Designing a minibinder against Ribonuclease P protein component 2

The target was Ribonuclease P protein component 2 from unclassified Candidatus Micrarchaeota.

Target sequence: MKPTMRFKQRYILFEVNGNENASLTEKEVRDFIFESLLSFFGEEGFARLAFKLISYDNNKKRGILRCERSIVGQFIASFALCGGIGGKNARIECLQTSGTIRKLASEVKKASSQAKP

Starting binder sequence: PSKKEMRRILNRLERMLEEALRRAKASEEPDERLIMRIKAFISLVRWFKRNVNKPSFNLAKAEEASRAIDAFLKAIQ

Modelled complex:
Amino acid sequence: MKPTMRFKQRYILFEVNGNENASLTEKEVRDFIFESLLSFFGEEGFARLAFKLISYDNNKKRGILRCERSIVGQFIASFALCGGIGGKNARIECLQTSGTIRKLASEVKKASSQAKP
Amino acid sequence: PSKKEMRRILNRLERMLEEALRRAKASEEPDERLIMRIKAFISLVRWFKRNVNKPSFNLAKAEEASRAIDAFLKAIQ
Repeated sequence: MKPTMRFKQRYILFEVNGNENASLTEKEVRDFIFESLLSFFGEEGFARLAFKLISYDNNKKRGILRCERSIVGQFIASFALCGGIGGKNARIECLQTSGTIRKLASEVKKASSQAKP
Repeated sequence: PSKKEMRRILNRLERMLEEALRRAKASEEPDERLIMRIKAFISLVRWFKRNVNKPSFNLAKAEEASRAIDAFLKAIQ
């Protein structure tokens, strides 16, 4: 057995931006992520990629995704290339990626201290 | 577009994205989110190139993505 050939996970911190983001539910965000991934990777690729929405803070409109490390770039690109969620002025922007959730929490604090009102 | 035309477009986009990445990294104050986005687009373009000859490849989706990437490159230049 070659344990070093195991799948490695990556975490993506994302934010839902746009003046219609308050009208979106966690389910709508999750469904959009699912549809975007199916569009780029197909059903077979999606099933093998271990995608999971780890958390979504509806007040801050921020969430954490977990996925296979090899496809992080495709996730980020698909979100950047897609139109608004559900036809609304609301879009996913990837803020940071990390091998651990702890590092994402640190980067969120840093980003918040730089944020404009 | 034909598969041949799509490969030509993807090759051009990859070169432009690689140049954009070099410029972004060389900036006096590099924008890490911009760099992350450019790297992501390179990854997607390379994935398209690896898959363009497969029967199930979605040329329409690749064309749509290519146009959006091209618009992005013009916006940052």

All structures and binding effects described here were computed, and none was measured.

The first variant made A40Y, K61W and A65F in the starting design, which served as the reference, and predicted affinity fell sharply. In the reference, Ala40 on the binder's second helix lay against target Gly73, Ile76 and Ala77. On the third helix, Lys61 hydrogen-bonded to target Ser39 and rested on target Phe40, while Ala65 just grazed target Leu81. The variant could not be placed reliably on the target. Rings in place of alanines may have held the surfaces apart, though the loss of the lysine could also have mattered.

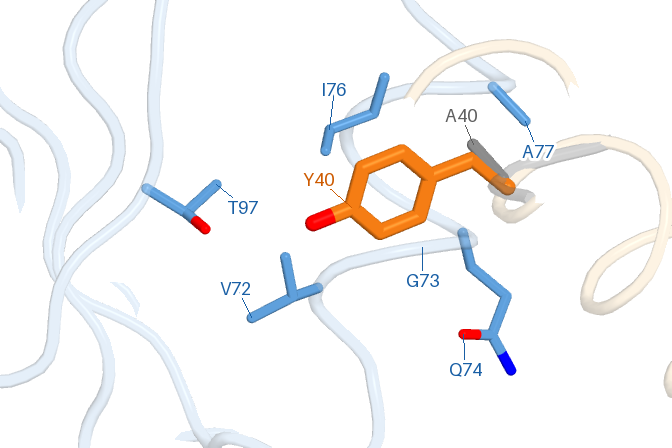
A40Y laid onto the reference pose near target Gly73, Ile76 and Ala77, with the old side chain in gray, the new one in orange and target residues in blue. These views use one predicted model apiece and draw its polar contacts as dashes; the description keeps to bonds found in a majority of the models.

A variant with R33D, S43D and I69V was predicted to bind far worse, and its position was uncertain. Binder Arg33 had formed a salt bridge with target Glu93 and leaned on Leu95, so an aspartate there would probably meet a like charge. Binder Ser43 had sat against target Gly73 and hydrogen-bonded to Gln74, a close fit that may not suit a carboxylate. Valine also shortened the side chain with which binder Ile69 had reached target Leu81.

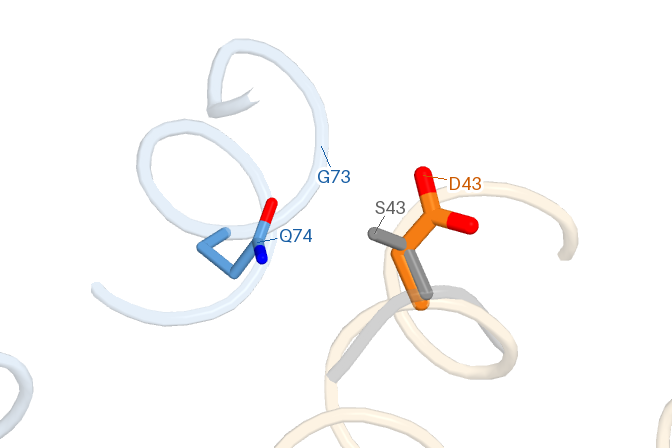
S43D laid onto the reference pose, beside target Gly73 and Gln74.

With E63D alone, predicted binding was essentially unchanged, and the change was not kept. Neither glutamate nor aspartate at this third-helix position made a lasting contact with the target, so shortening the side chain while keeping its charge presumably had little to disturb.

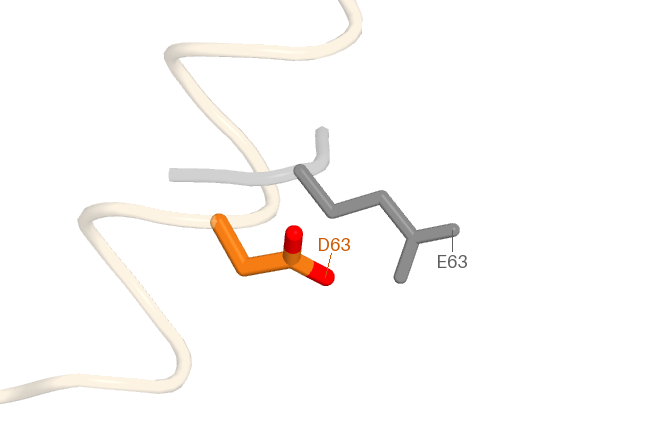
E63D, with no target residue near enough to be drawn.

Next came R33E, L44Q and F48M, all on the second helix, and predicted affinity decreased greatly. Binder Leu44 had covered target Ala77, and binder Phe48 had met target Phe40. No dependable complex emerged, but a polar amide and a flexible methionine were plausibly poor substitutes in these nonpolar contacts. Glutamate at binder position 33 may also have been repelled by target Glu93.

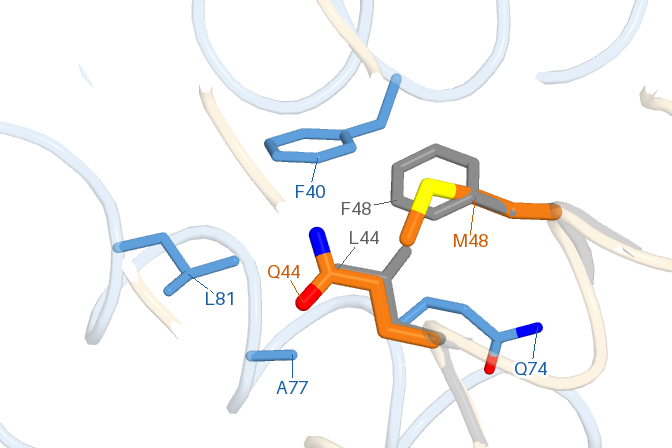
L44Q and F48M overlaid on the reference pose, with target Phe40, Gln74, Ala77 and Leu81.

Combining R33K, L44K and R50M gave what was expected to be a much weaker binder, with no well-defined placement. Lysine kept the positive charge that binder Arg33 had offered target Glu93, and binder Arg50 had only brushed target Gln74. The likeliest culprit was therefore L44K, which would bring a charge against the methyl group of target Ala77, although it was not tested alone.

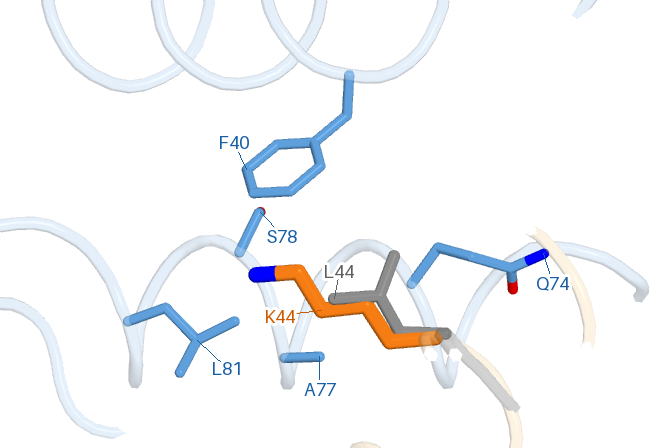
L44K laid onto the reference pose, among target Phe40, Gln74, Ala77 and Leu81.

Under L44Y, R50K and I69T, predicted binding was strongly reduced. The binding geometry was unresolved, so the new contacts could not be read. Tyrosine may have been too large for the space binder Leu44 occupied over target Ala77, and threonine offered target Leu81 a smaller, more polar partner than binder Ile69. R50K was a conservative change at a marginal contact.

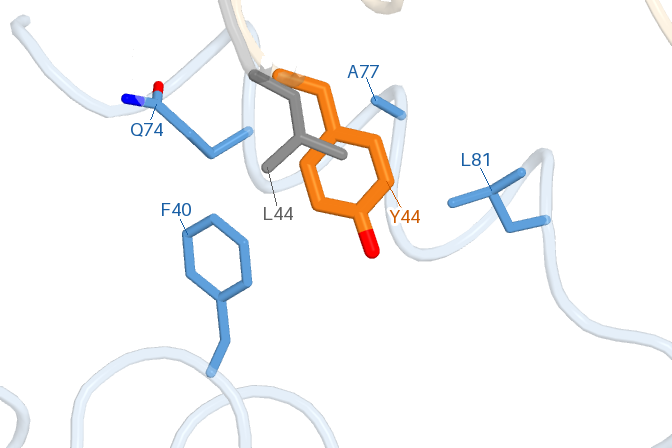
L44Y with target Phe40, Gln74, Ala77 and Leu81.

The single change A40I made predicted affinity fall steeply, and the binder no longer settled convincingly on the target. Here the loss belonged to one position. The methyl group of binder Ala40 had fitted against target Gly73, Ile76 and Ala77, where the small glycine and alanine allow another helix to come close. Together with the earlier tyrosine variant, this suggested that there was no room for a bulky side chain, even a hydrophobic one.

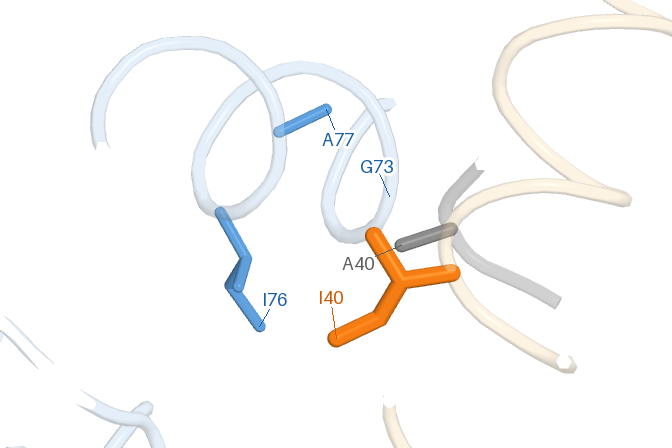
A40I facing target Gly73, Ile76 and Ala77.

The single change L44I made predicted affinity rise, and this variant became the reference. Binder Ile44 kept the leucine's contact with target Ala77 and also lay against Gln74. The two side chains are equal in size, but isoleucine branches nearer the backbone, which apparently matched this part of the target helix more closely.

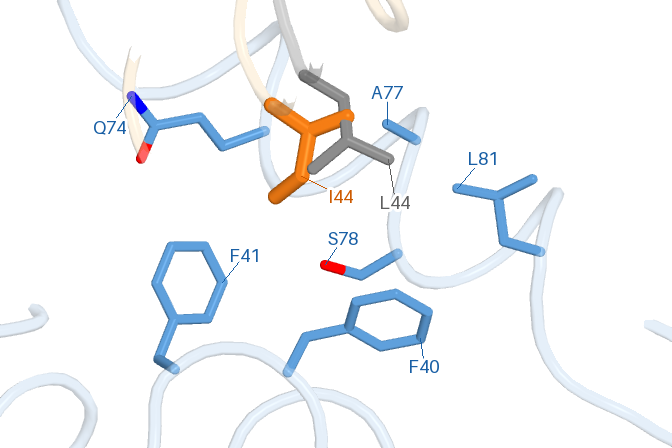
L44I surrounded by target residues including Phe40, Gln74, Ala77 and Leu81.

On this new reference, F41M with I44D was predicted to bind much worse, and no trustworthy arrangement was found. The ring of binder Phe41 had spread over target Ala77, Ala80 and Leu81, next to the contact of binder Ile44 with target Gln74 and Ala77. Burying an aspartate on such a largely nonpolar surface would be costly, and methionine may have covered it less well than the ring did.

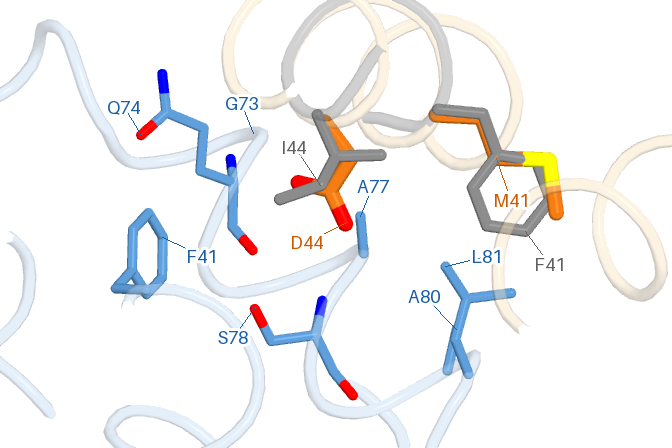
I44D and F41M laid onto the reference pose, near target Gln74, Ala77, Ala80 and Leu81.

When R33I, S43Q and F48W were made together, predicted affinity decreased markedly, and the binder was modelled in a different pose. Binder residue 33 exchanged its salt bridge to target Glu93 for contact with Met5, and binder residue 43 moved from target Gly73 to Phe34. Binder Trp48 hydrogen-bonded to target Glu43, whereas the phenylalanine had rested on target Phe40. These new partners reflected a displaced binder and said little about how each side chain would fit the original site.

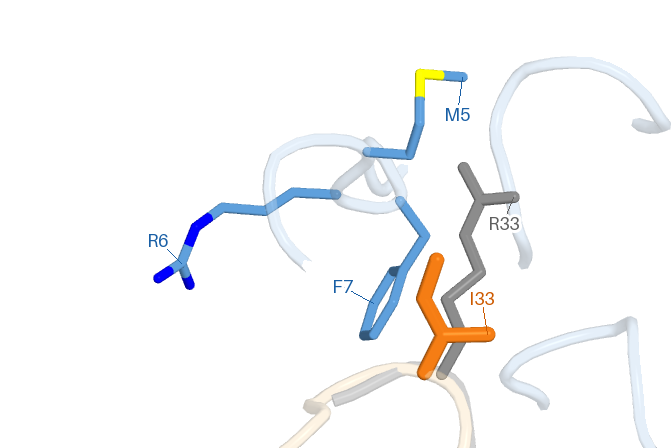
R33I near target Met5, Arg6 and Phe7, with the reference binder laid onto the new pose.

The pair W47L and N58D was expected to give a weaker binder. Trp47, on the binder's second helix, had spanned target Phe40, Phe41 and Gln74, whereas leucine reached only Gln74. In the binder's loop, the faint touch of Asn58 on target Ser39 disappeared with aspartate, and elsewhere binder Ile69 lost contact with target Leu81. Withdrawing entirely from the target's neighbouring phenylalanines was a reasonable explanation, but the effect of the loop change could not be separated from it.

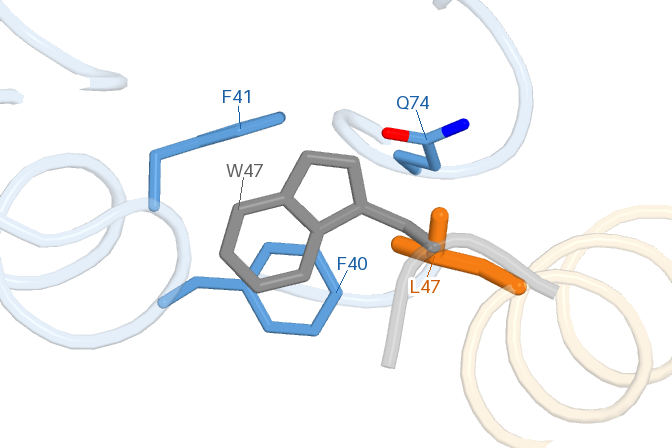
W47L beside target Phe40, Phe41 and Gln74.

For M36E, I44L and W47F, predicted binding was greatly reduced, and the complex was poorly defined. Met36, on the binder's second helix, had lain on target Ile76 and Cys94, nonpolar partners unlikely to compensate a glutamate for losing its water. I44L undid the earlier gain, and phenylalanine offered a smaller ring than binder Trp47 to target Phe40, Phe41 and Gln74.

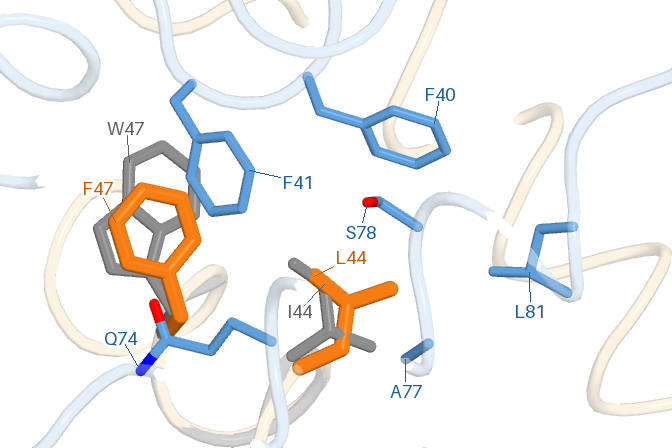
I44L and W47F with target Phe40, Phe41, Gln74 and Ala77.

The variant carrying N58H, A68V and I69V was predicted to bind far worse and had no reliable placement. Binder Asn58 had only skimmed target Ser39, while on the third helix Ala68 lightly touched target Leu81 and Ile69 sat against it. These modest contacts did not readily explain so large a loss. Shifting bulk from position 69 to 68 might have upset the way the helix lay over that leucine.

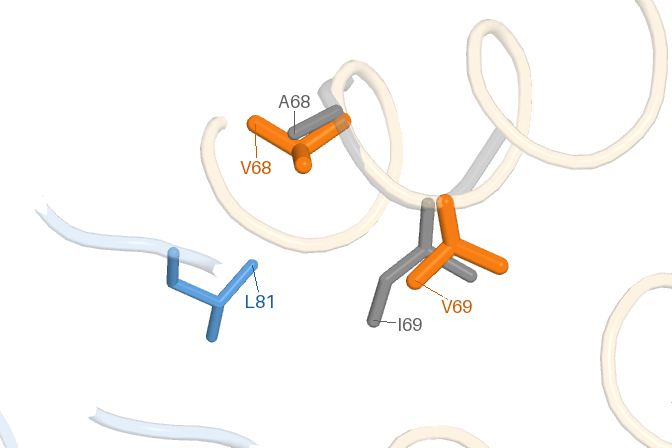
A68V and I69V next to target Leu81.

With W47M and A68G, predicted affinity increased greatly, and both changes passed into the reference. Binder Met47 gave up the tryptophan's contact with target Phe40 but held Gln74 and, unlike the earlier leucine, target Phe41. Binder Gly68 still only grazed target Leu81, while binder Ala65 now came against target Phe40. A slimmer, flexible side chain at 47, the missing methyl at 68, or both may have let the third helix settle more snugly.

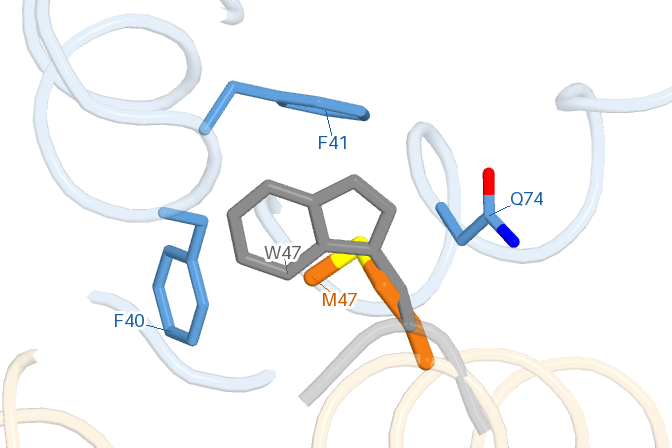
W47M beside target Phe40, Phe41 and Gln74.

R33Y was then made alone, and predicted affinity fell a long way. Binder Arg33 had still been paired with target Glu93 and lying on Leu95, and the tyrosine variant could not be positioned with any certainty. The change both removed a charge and introduced a rigid ring, so the loss could have reflected a poor fit of the ring as much as the missing salt bridge.

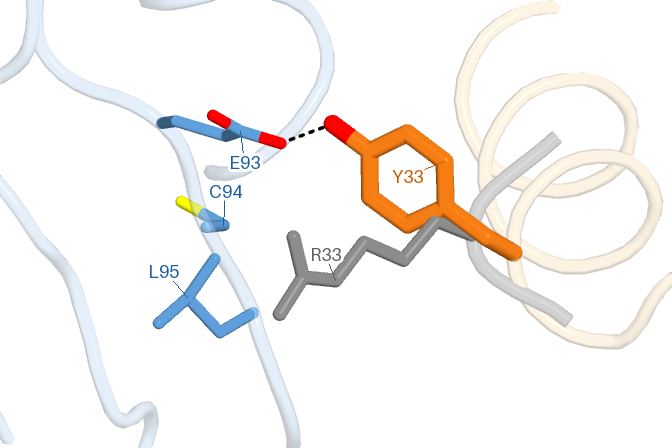
R33Y near target Glu93, Cys94 and Leu95.

With R33G, R37Y and F41Y, predicted binding was improved, and this variant became the reference. Binder Gly33 made no persistent contact, so the salt bridge was dispensable in this setting. One helical turn along, binder Arg37 had scarcely reached target Ala80 and Glu93, but Tyr37 lay on target Ile76 and Ala80 and hydrogen-bonded to the backbone of Cys94. Tyrosine suits such a meeting of helix and strand, with a ring for the nonpolar side chains and a hydroxyl for the backbone. Binder Tyr41 retained the contacts with target Ala77, Ala80 and Leu81. The new Tyr37 contacts may have outweighed the lost salt bridge, though no variant isolated them.

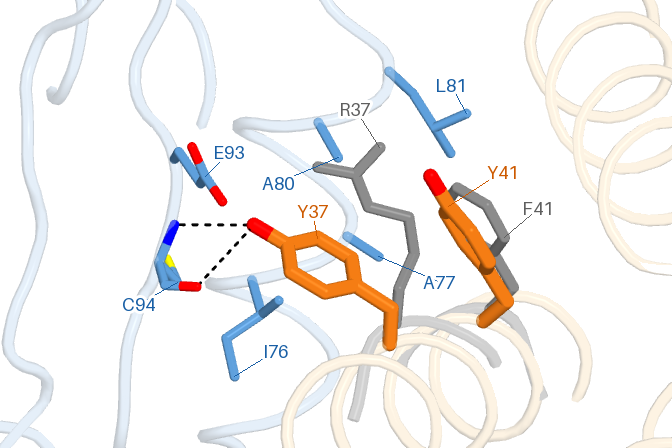
F41Y and R37Y with target Ile76, Ala77, Ala80, Leu81 and Cys94.

Making M36Y, Y41F and K61S produced what was expected to be a far weaker binder, without a credible bound structure. Binder Met36 had been nestled among target Ile76, Cys94, Leu95 and Gln96, where a stiff ring might not fit. Serine was probably too short to replace binder Lys61 against target Ser39 and Phe40. Y41F restored a residue that had earlier covered the same patch as the tyrosine, making it the least likely cause.

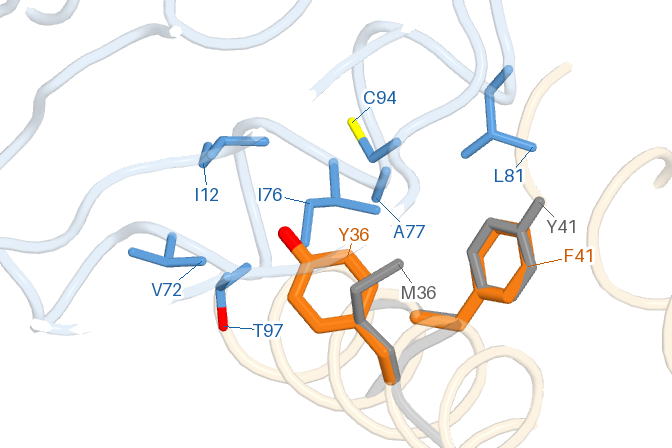
M36Y and Y41F laid onto the reference pose, near target Ile76, Ala77, Leu81 and Cys94.

The best design overall carried R33G, R37Y, F41Y, L44I, W47M and A68G. It was predicted to bind far better than the starting design, and its interface was modelled with confidence.

Final binder sequence: PSKKEMRRILNRLERMLEEALRRAKASEEPDEGLIMYIKAYISIVRMFKRNVNKPSFNLAKAEEASRGIDAFLKAIQ

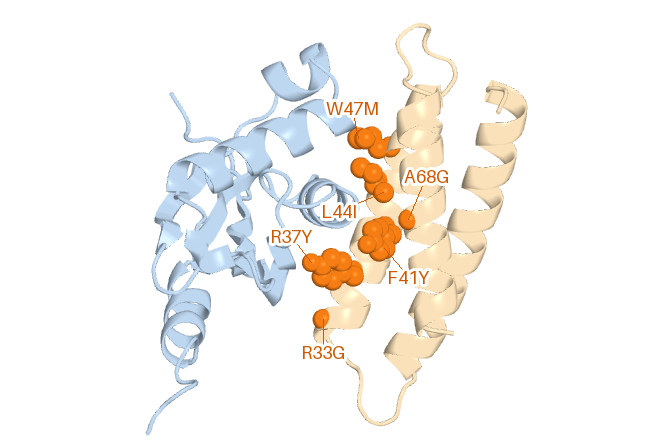
The whole final complex, with the target in pale blue, the binder in pale orange and the side chains that differ from the start as orange spheres.

The predictions favored a closely fitting, mostly nonpolar second helix laid along the target helix from Gly73 to Leu81. At its center, binder position 40 called for a small residue, alanine, against target Gly73, Ile76 and Ala77, with Ser43 also close to target Gly73. Isoleucine was preferred to leucine at binder position 44, and an aromatic ring at 41 covered target Ala77, Ala80 and Leu81. Toward the target strand around Cys94, the best design used a flexible methionine at 36 and a hydrogen-bonding tyrosine at 37, accompanied by glycine at 33. On the other flank, binder Met47 met target Phe41 and Gln74, binder Phe48, Lys61 and Ala65 gathered around target Phe40, and the lysine also hydrogen-bonded to target Ser39. Binder Ile69, next to Gly68, rested on target Leu81.

The clearest things to avoid, each shown by a single change, were isoleucine at binder position 40 and tyrosine at 33. Less certainly, because they came in combinations, the predictions also disfavored charged, polar or aromatic residues at 44, acidic residues at 33 and 43, replacement of Met36 or Lys61, leucine at 47, added bulk at 65 or 68, and a smaller side chain at 69.